The starting design is a 116-residue nanobody, modelled against a patch of helices and loops on its target, a BadM/Rrf2 family transcriptional regulator. All structures and binding effects described here are computed, and none is measured in a laboratory.

Target: MRITSKIDYAVRLAAELAAAYPSGDWVKADDLARAQDVPAQYVLGLVNTLKQAGLVVTHRGAGGGAKLALPPDRVPVADVIRAIDGPLASVGGTHVEDVEYRGSAVAVRDVWVGLRAAMRSVLDTVSLADVVAGELPPSVAGLIADDDAWRTRPNRRDTRPRGASSDSVTSA

Starting binder: QLQLVESGGGLVQAGGSLRLSCTASGSTRLMGWFRQGPGKEREFVAYIWVRTGFTYYADSVKGRFTISRDNAKNTLYLQMNSLKSEDTAVYYCAATDRYNQTFDVWGKGTRVTVSS

Numbering is sequential along each chain, with no antibody scheme. Binder L30, F44, Y47, W49, F54 and Y56 gather around the target stretch from A19 to D25. Binder R29, W49, R51 and T52 meet target residues V132 to E135, while binder Q101 rests against target P72 and D73. Each design is made from, and compared with, the best so far, called the parent.

## Design 1

Q: Say we put W49→Y, T52→N and Q101→S into the binder. Gain, loss or no real change in predicted binding?

A: Loss. In the parent, W49 and T52 hydrogen-bond to the target backbone at A19 and V132, respectively. The variant cannot be placed reliably, so no single swap can be blamed.

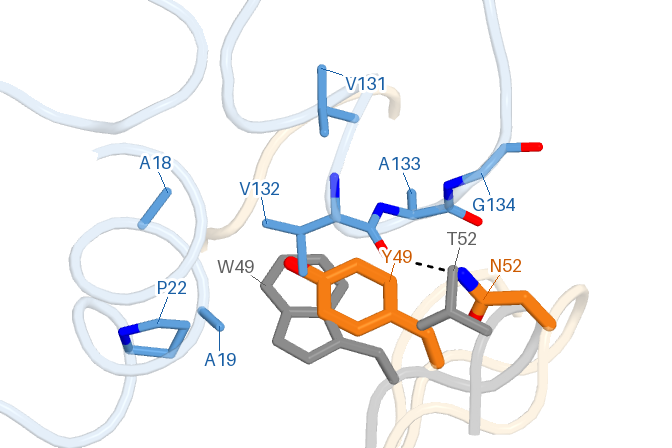
W49→Y and T52→N near target A19 and V132, with old side chains gray, new ones orange and target residues blue. Here and below, any dashes link polar atoms that lie close in one sampled model; the text counts only contacts that most of the models share.

## Design 2

Q: What do T52→I and Q101→H do to predicted affinity?

A: They leave it about the same, and the parent stays. Binder I52 touches target V132 without threonine's hydrogen bond, and H101 keeps target P72 but not D73. Isoleucine branches close to the backbone, as threonine does, which may preserve the fit.

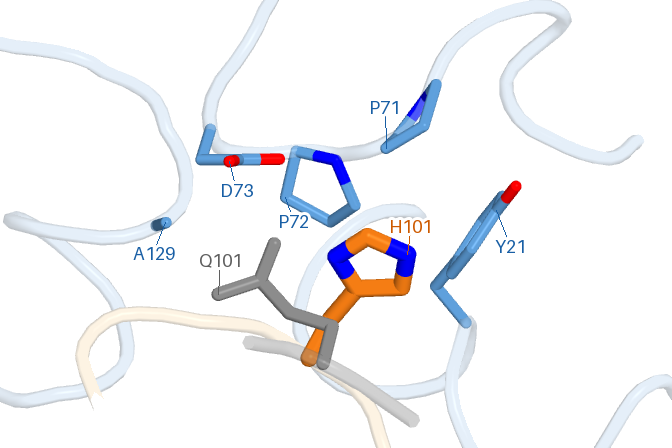
Q101→H beside target P72 and D73.

## Design 3

Q: Is the variant with W49→I and T52→M predicted to bind more strongly than the parent?

A: No, more weakly. No dependable bound arrangement emerges. Neither new side chain can donate the hydrogen bonds the old ones offer the target backbone, though their separate costs are unknown.

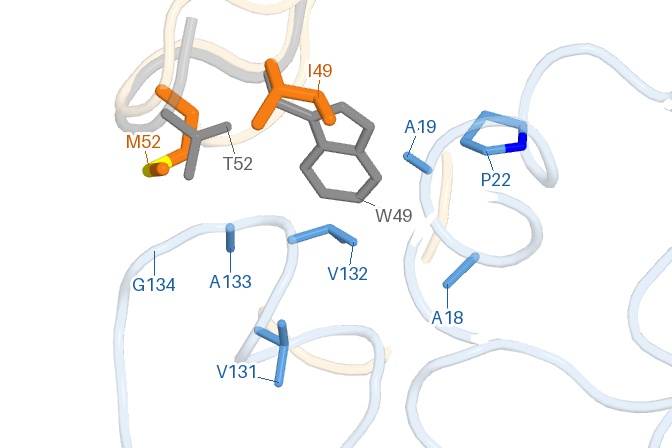
W49→I and T52→M near target A19, P22 and V132.

## Design 4

Q: How does T52→N alone affect the modelled bound state?

A: It destabilises it. Binder T52 bonds to the backbone of target V132 and leans on A133, whereas the variant's placement is uncertain. Asparagine can also hydrogen-bond, so polarity alone seems insufficient here.

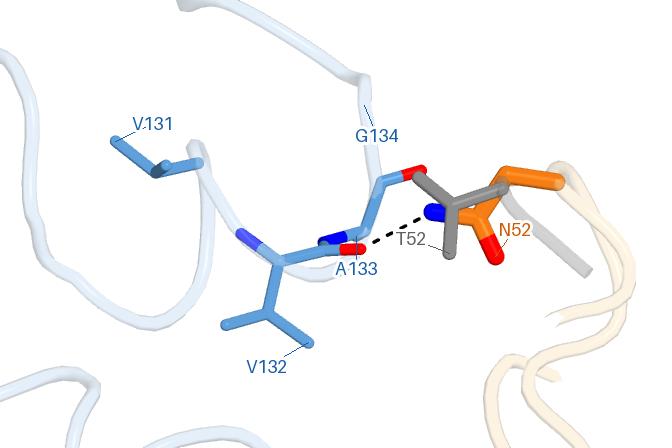
T52→N beside target V132 and A133.

## Design 5

Q: Does T52→S improve the fit at the interface?

A: No, predicted binding worsens, and the binder has no clear position. Serine keeps threonine's hydroxyl but lacks its methyl group. With isoleucine tolerated in design 2, this suggests that a branched shape matters most beside target V132 and A133.

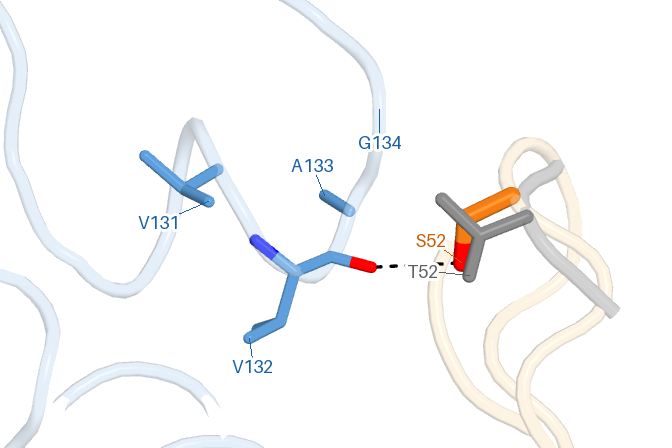
T52→S beside target V132 and A133.

## Design 6

Q: Suppose we introduce W49→Y and Q101→P. Gain, loss or no real change in predicted binding?

A: No real change, so neither is kept. Binder Y49 bonds to the backbone of target A18 and A19 but gives up P22 and A133, while binder P101 retains only target P72. New contacts from binder Y99 to target S127 and binder N100 to target D73 may offset the losses.

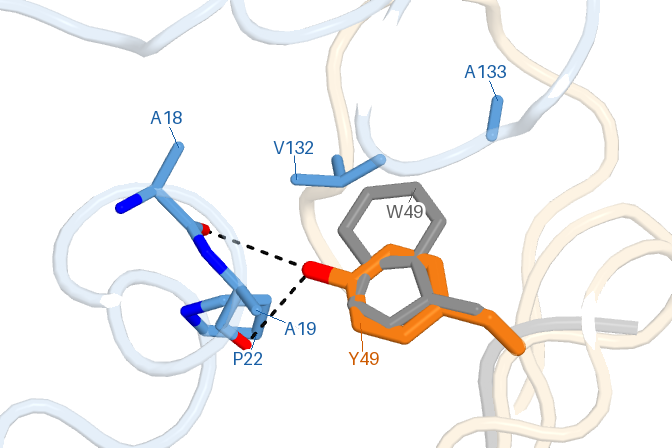
W49→Y among target A18, A19 and V132.

## Design 7

Q: What happens to predicted affinity with R29→F, T52→S and Q101→D?

A: It falls, and the complex is too uncertain to read. Phenylalanine cannot form binder R29's salt bridge with target E135, and aspartate may repel target D73. T52→S is already unfavourable alone, so any further cost from those two is unclear.

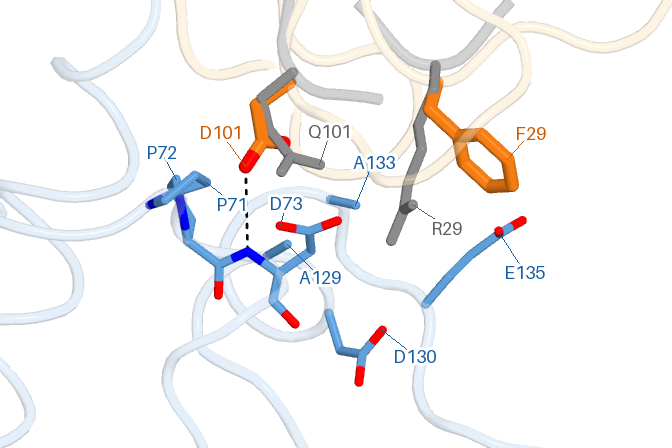
Q101→D and R29→F with target D73 and E135.

## Design 8

Q: Are W49→Y and F54→Y expected to make a stronger binder than the parent?

A: Yes, stronger, and this becomes the parent. Binder Y54 stays against target A19, and its added hydroxyl bonds to target E16. Binder Y49 keeps the backbone bond to target A19, although T52 loses its contacts with target V132 and A133. The new bond may help, but neither swap is tested alone.

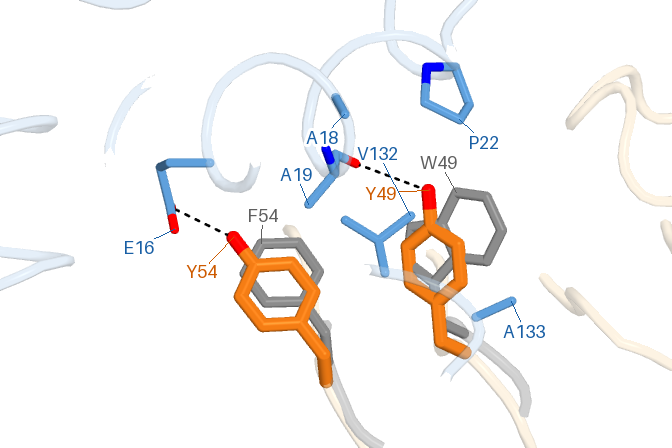
W49→Y and F54→Y near target E16, A19 and V132.

## Design 9

Q: How would you describe the effect of Y56→D on the modelled bound state?

A: It is greatly destabilised. Binder Y56 lies against target A20 and S23 and hydrogen-bonds to D25, while the variant finds no convincing placement. Aspartate probably costs twice, removing a broad ring and bringing negative charge near an acidic residue.

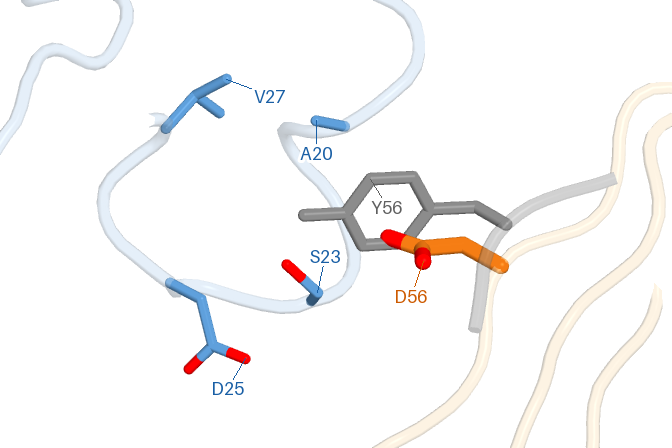
Y56→D near target A20, S23 and D25.

## Design 10

Q: Does N100→S improve complementarity with the target?

A: Yes, predicted binding improves, and the swap is kept. Binder N100 only grazes target D73, and S100 makes no consistent contact, so local contacts do not explain the gain. It may be indirect: binder R29 adds a salt bridge to target D130, contact with A133 and a bond to the E135 backbone.

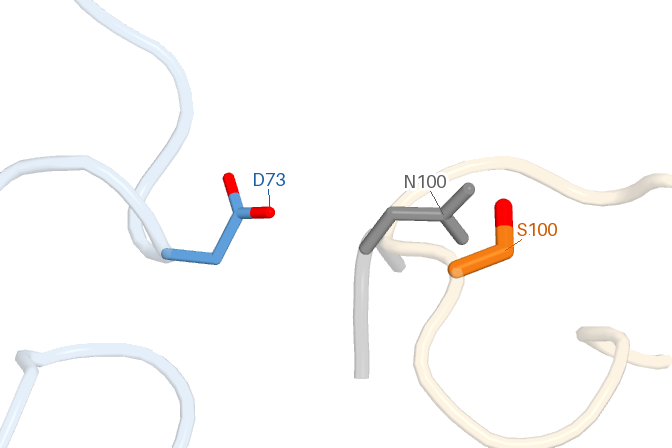
N100→S beside target D73.

## Design 11

Q: Say we engineer in R29→K, Y47→P and Y56→V. Gain, loss or no real change in predicted binding?

A: A large loss, with no trustworthy pose. In the parent, Y47 bonds to the backbone of target A19 and A20, and both tyrosines touch target S23. Removing these rings plausibly strips much of the interface. Lysine keeps R29's charge, but its effect cannot be separated.

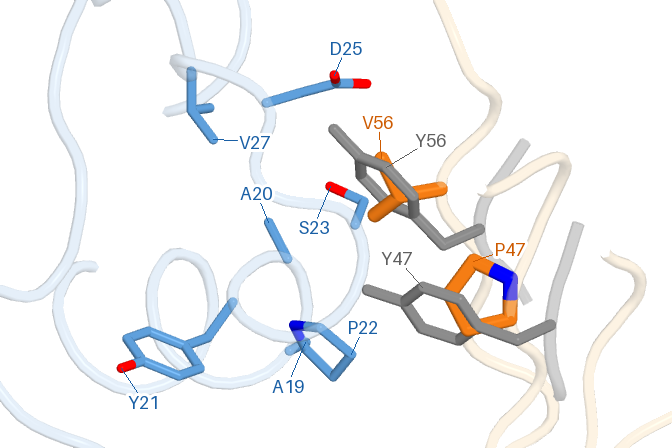
Y47→P and Y56→V near target A20, S23 and D25.

## Design 12

Q: What do L30→Y and Y49→E do to expected affinity?

A: They lower it sharply. In the parent, L30 touches target P22 and Y49 touches target A19 and V132. The new contacts are unresolved, but tyrosine may crowd the proline, and glutamate's charge probably suits this nonpolar patch badly.

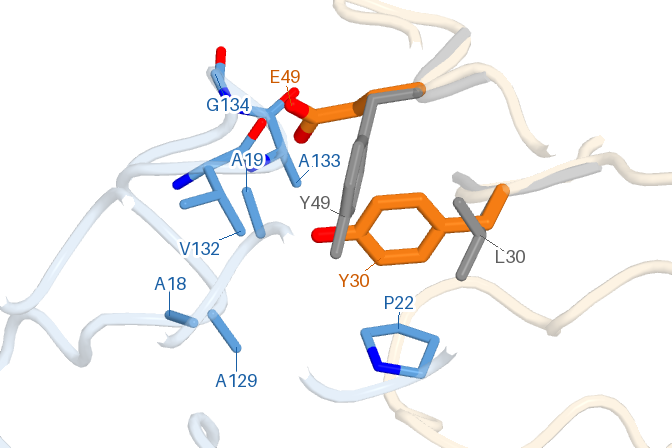
Y49→E and L30→Y laid onto the parent's pose, near target A19, P22 and V132.

## Design 13

Q: Is the variant with L30→M, Y49→F and Y56→T a stronger predicted binder than the parent?

A: No, far weaker. Binder M30 still meets target P22, and F49 covers target A19, V132 and A133. Binder T56, however, merely brushes target S23 and loses A20 and D25, making it the likeliest cause.

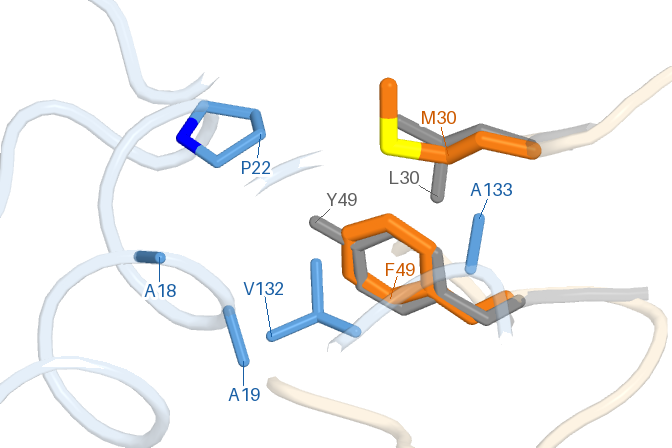
Y49→F and L30→M near target A19, P22 and V132.

## Design 14

Q: What is the impact of Y99→R on the modelled bound state?

A: It is stabilised, and R99 joins the parent. Both side chains hardly reach target D73, so direct contact offers little explanation. Elsewhere, binder Y56 settles against target D25 and Q101 bonds to the backbone of target A18. Positive charge may also suit this acidic neighbourhood.

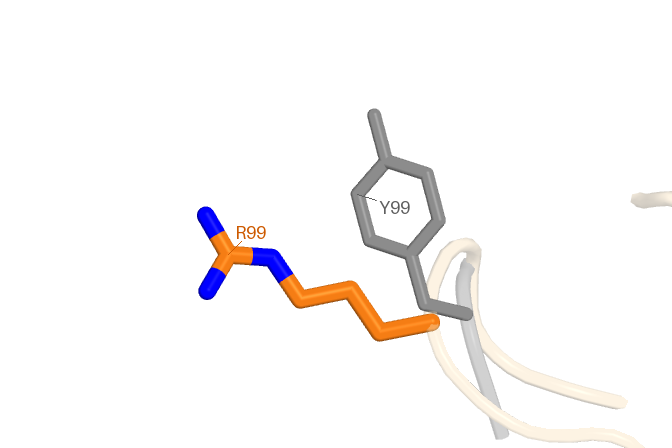
Y99→R, with no target residue close enough to be drawn.

## Design 15

Q: Do Y49→W and Y56→D improve the match between the surfaces?

A: No, predicted binding worsens. Binder W49 adds contact with target P22 and A133, but D56 loses tyrosine's packing and sits near the like charge of target D25. Hydrogen bonds to target E16 and A18 also disappear. Design 9 points to aspartate as the probable culprit.

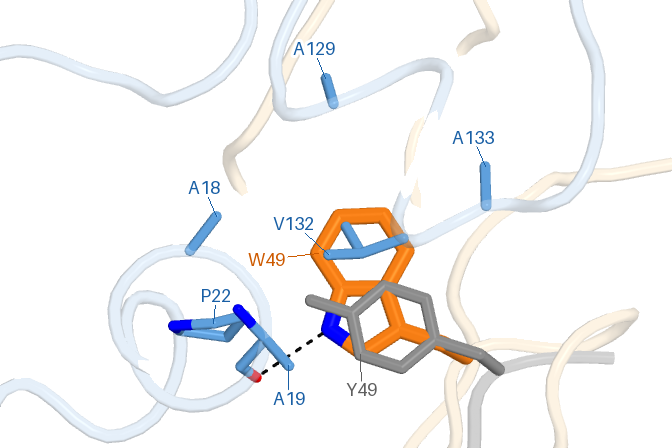
Y49→W among target A19, P22, V132 and A133.

## Design 16

Q: Suppose we make Q101→V. Gain, loss or no real change in predicted binding?

A: Loss. Binder V101 keeps target P72 but loses A129 and the backbone bond to A18. Those losses may not be the whole story: histidine and proline are tolerated alongside other swaps in designs 2 and 6, so valine may also suit the loop's shape poorly.

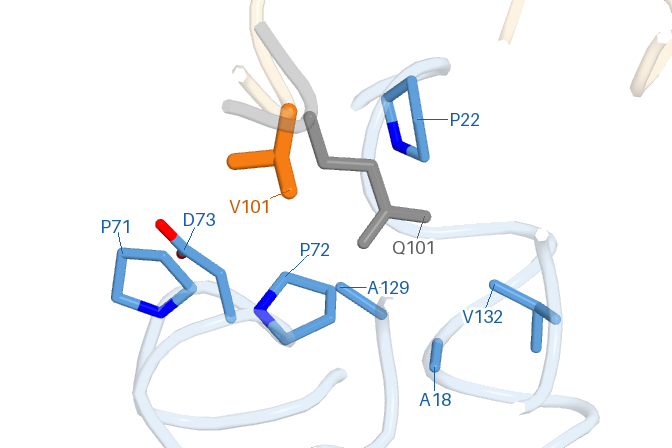
Q101→V near target A18, P72 and A129.

## Design 17

Q: What do Y54→F, S100→R and Q101→P do to predicted affinity?

A: They raise it, and all three are kept. Binder R100 touches target P71 and forms a salt bridge with D73, despite the nearby positive charge of target R74. Binder P101 nestles against target P22 and P72. These gains appear to outweigh lost hydrogen bonds, including those to target E16 and A18, though no swap can take sole credit.

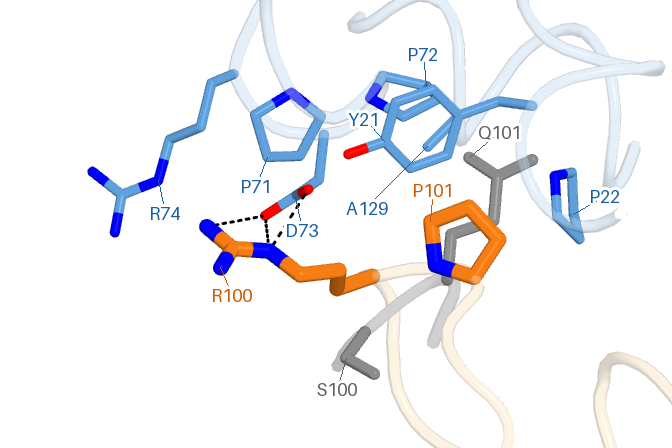
Q101→P and S100→R near target P22, P72, D73 and R74.

## What the target wants

Design 17 is the best overall, with predicted binding far better than the start and a moderately confident interface. Its net swaps are W49→Y, Y99→R, N100→R and Q101→P.

Final binder: QLQLVESGGGLVQAGGSLRLSCTASGSTRLMGWFRQGPGKEREFVAYIYVRTGFTYYADSVKGRFTISRDNAKNTLYLQMNSLKSEDTAVYYCAATDRRRPTFDVWGKGTRVTVSS

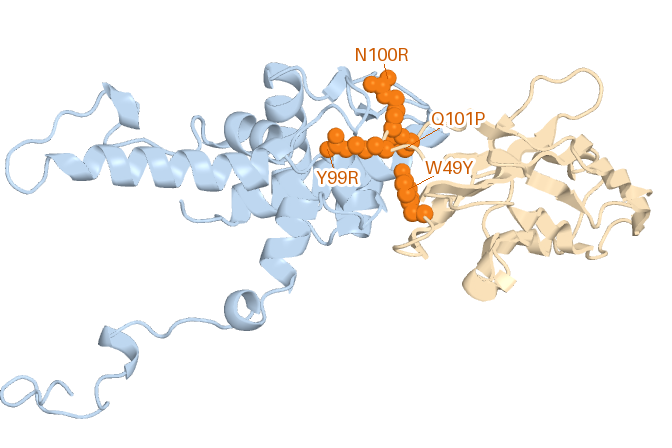
The final complex, with the target pale blue, the binder pale orange and side chains that differ from the start as orange spheres.

The predictions favour aromatic side chains over target A19 to D25. The clearest case is binder Y56, which combines packing with a hydrogen bond to target D25. Binder L30, F44 and Y47 cover the same stretch, though none is tested alone, and both phenylalanine and tyrosine at 54 appear in improved designs.

Beside target V132 and A133, they favour an aromatic ring at binder position 49 and threonine, or perhaps the similarly branched isoleucine, at 52. Arginines suit the acidic rim: in the final model, binder R29 and R51 meet target E135, R99 pairs with target D130 and R100 with target D73. Proline at binder position 101 fits in that company.

The predictions argue against short or acidic side chains at binder position 56, serine or asparagine at 52 and valine at 101. On the weaker evidence of combined swaps, they also disfavour removing the rings at 47 and 49.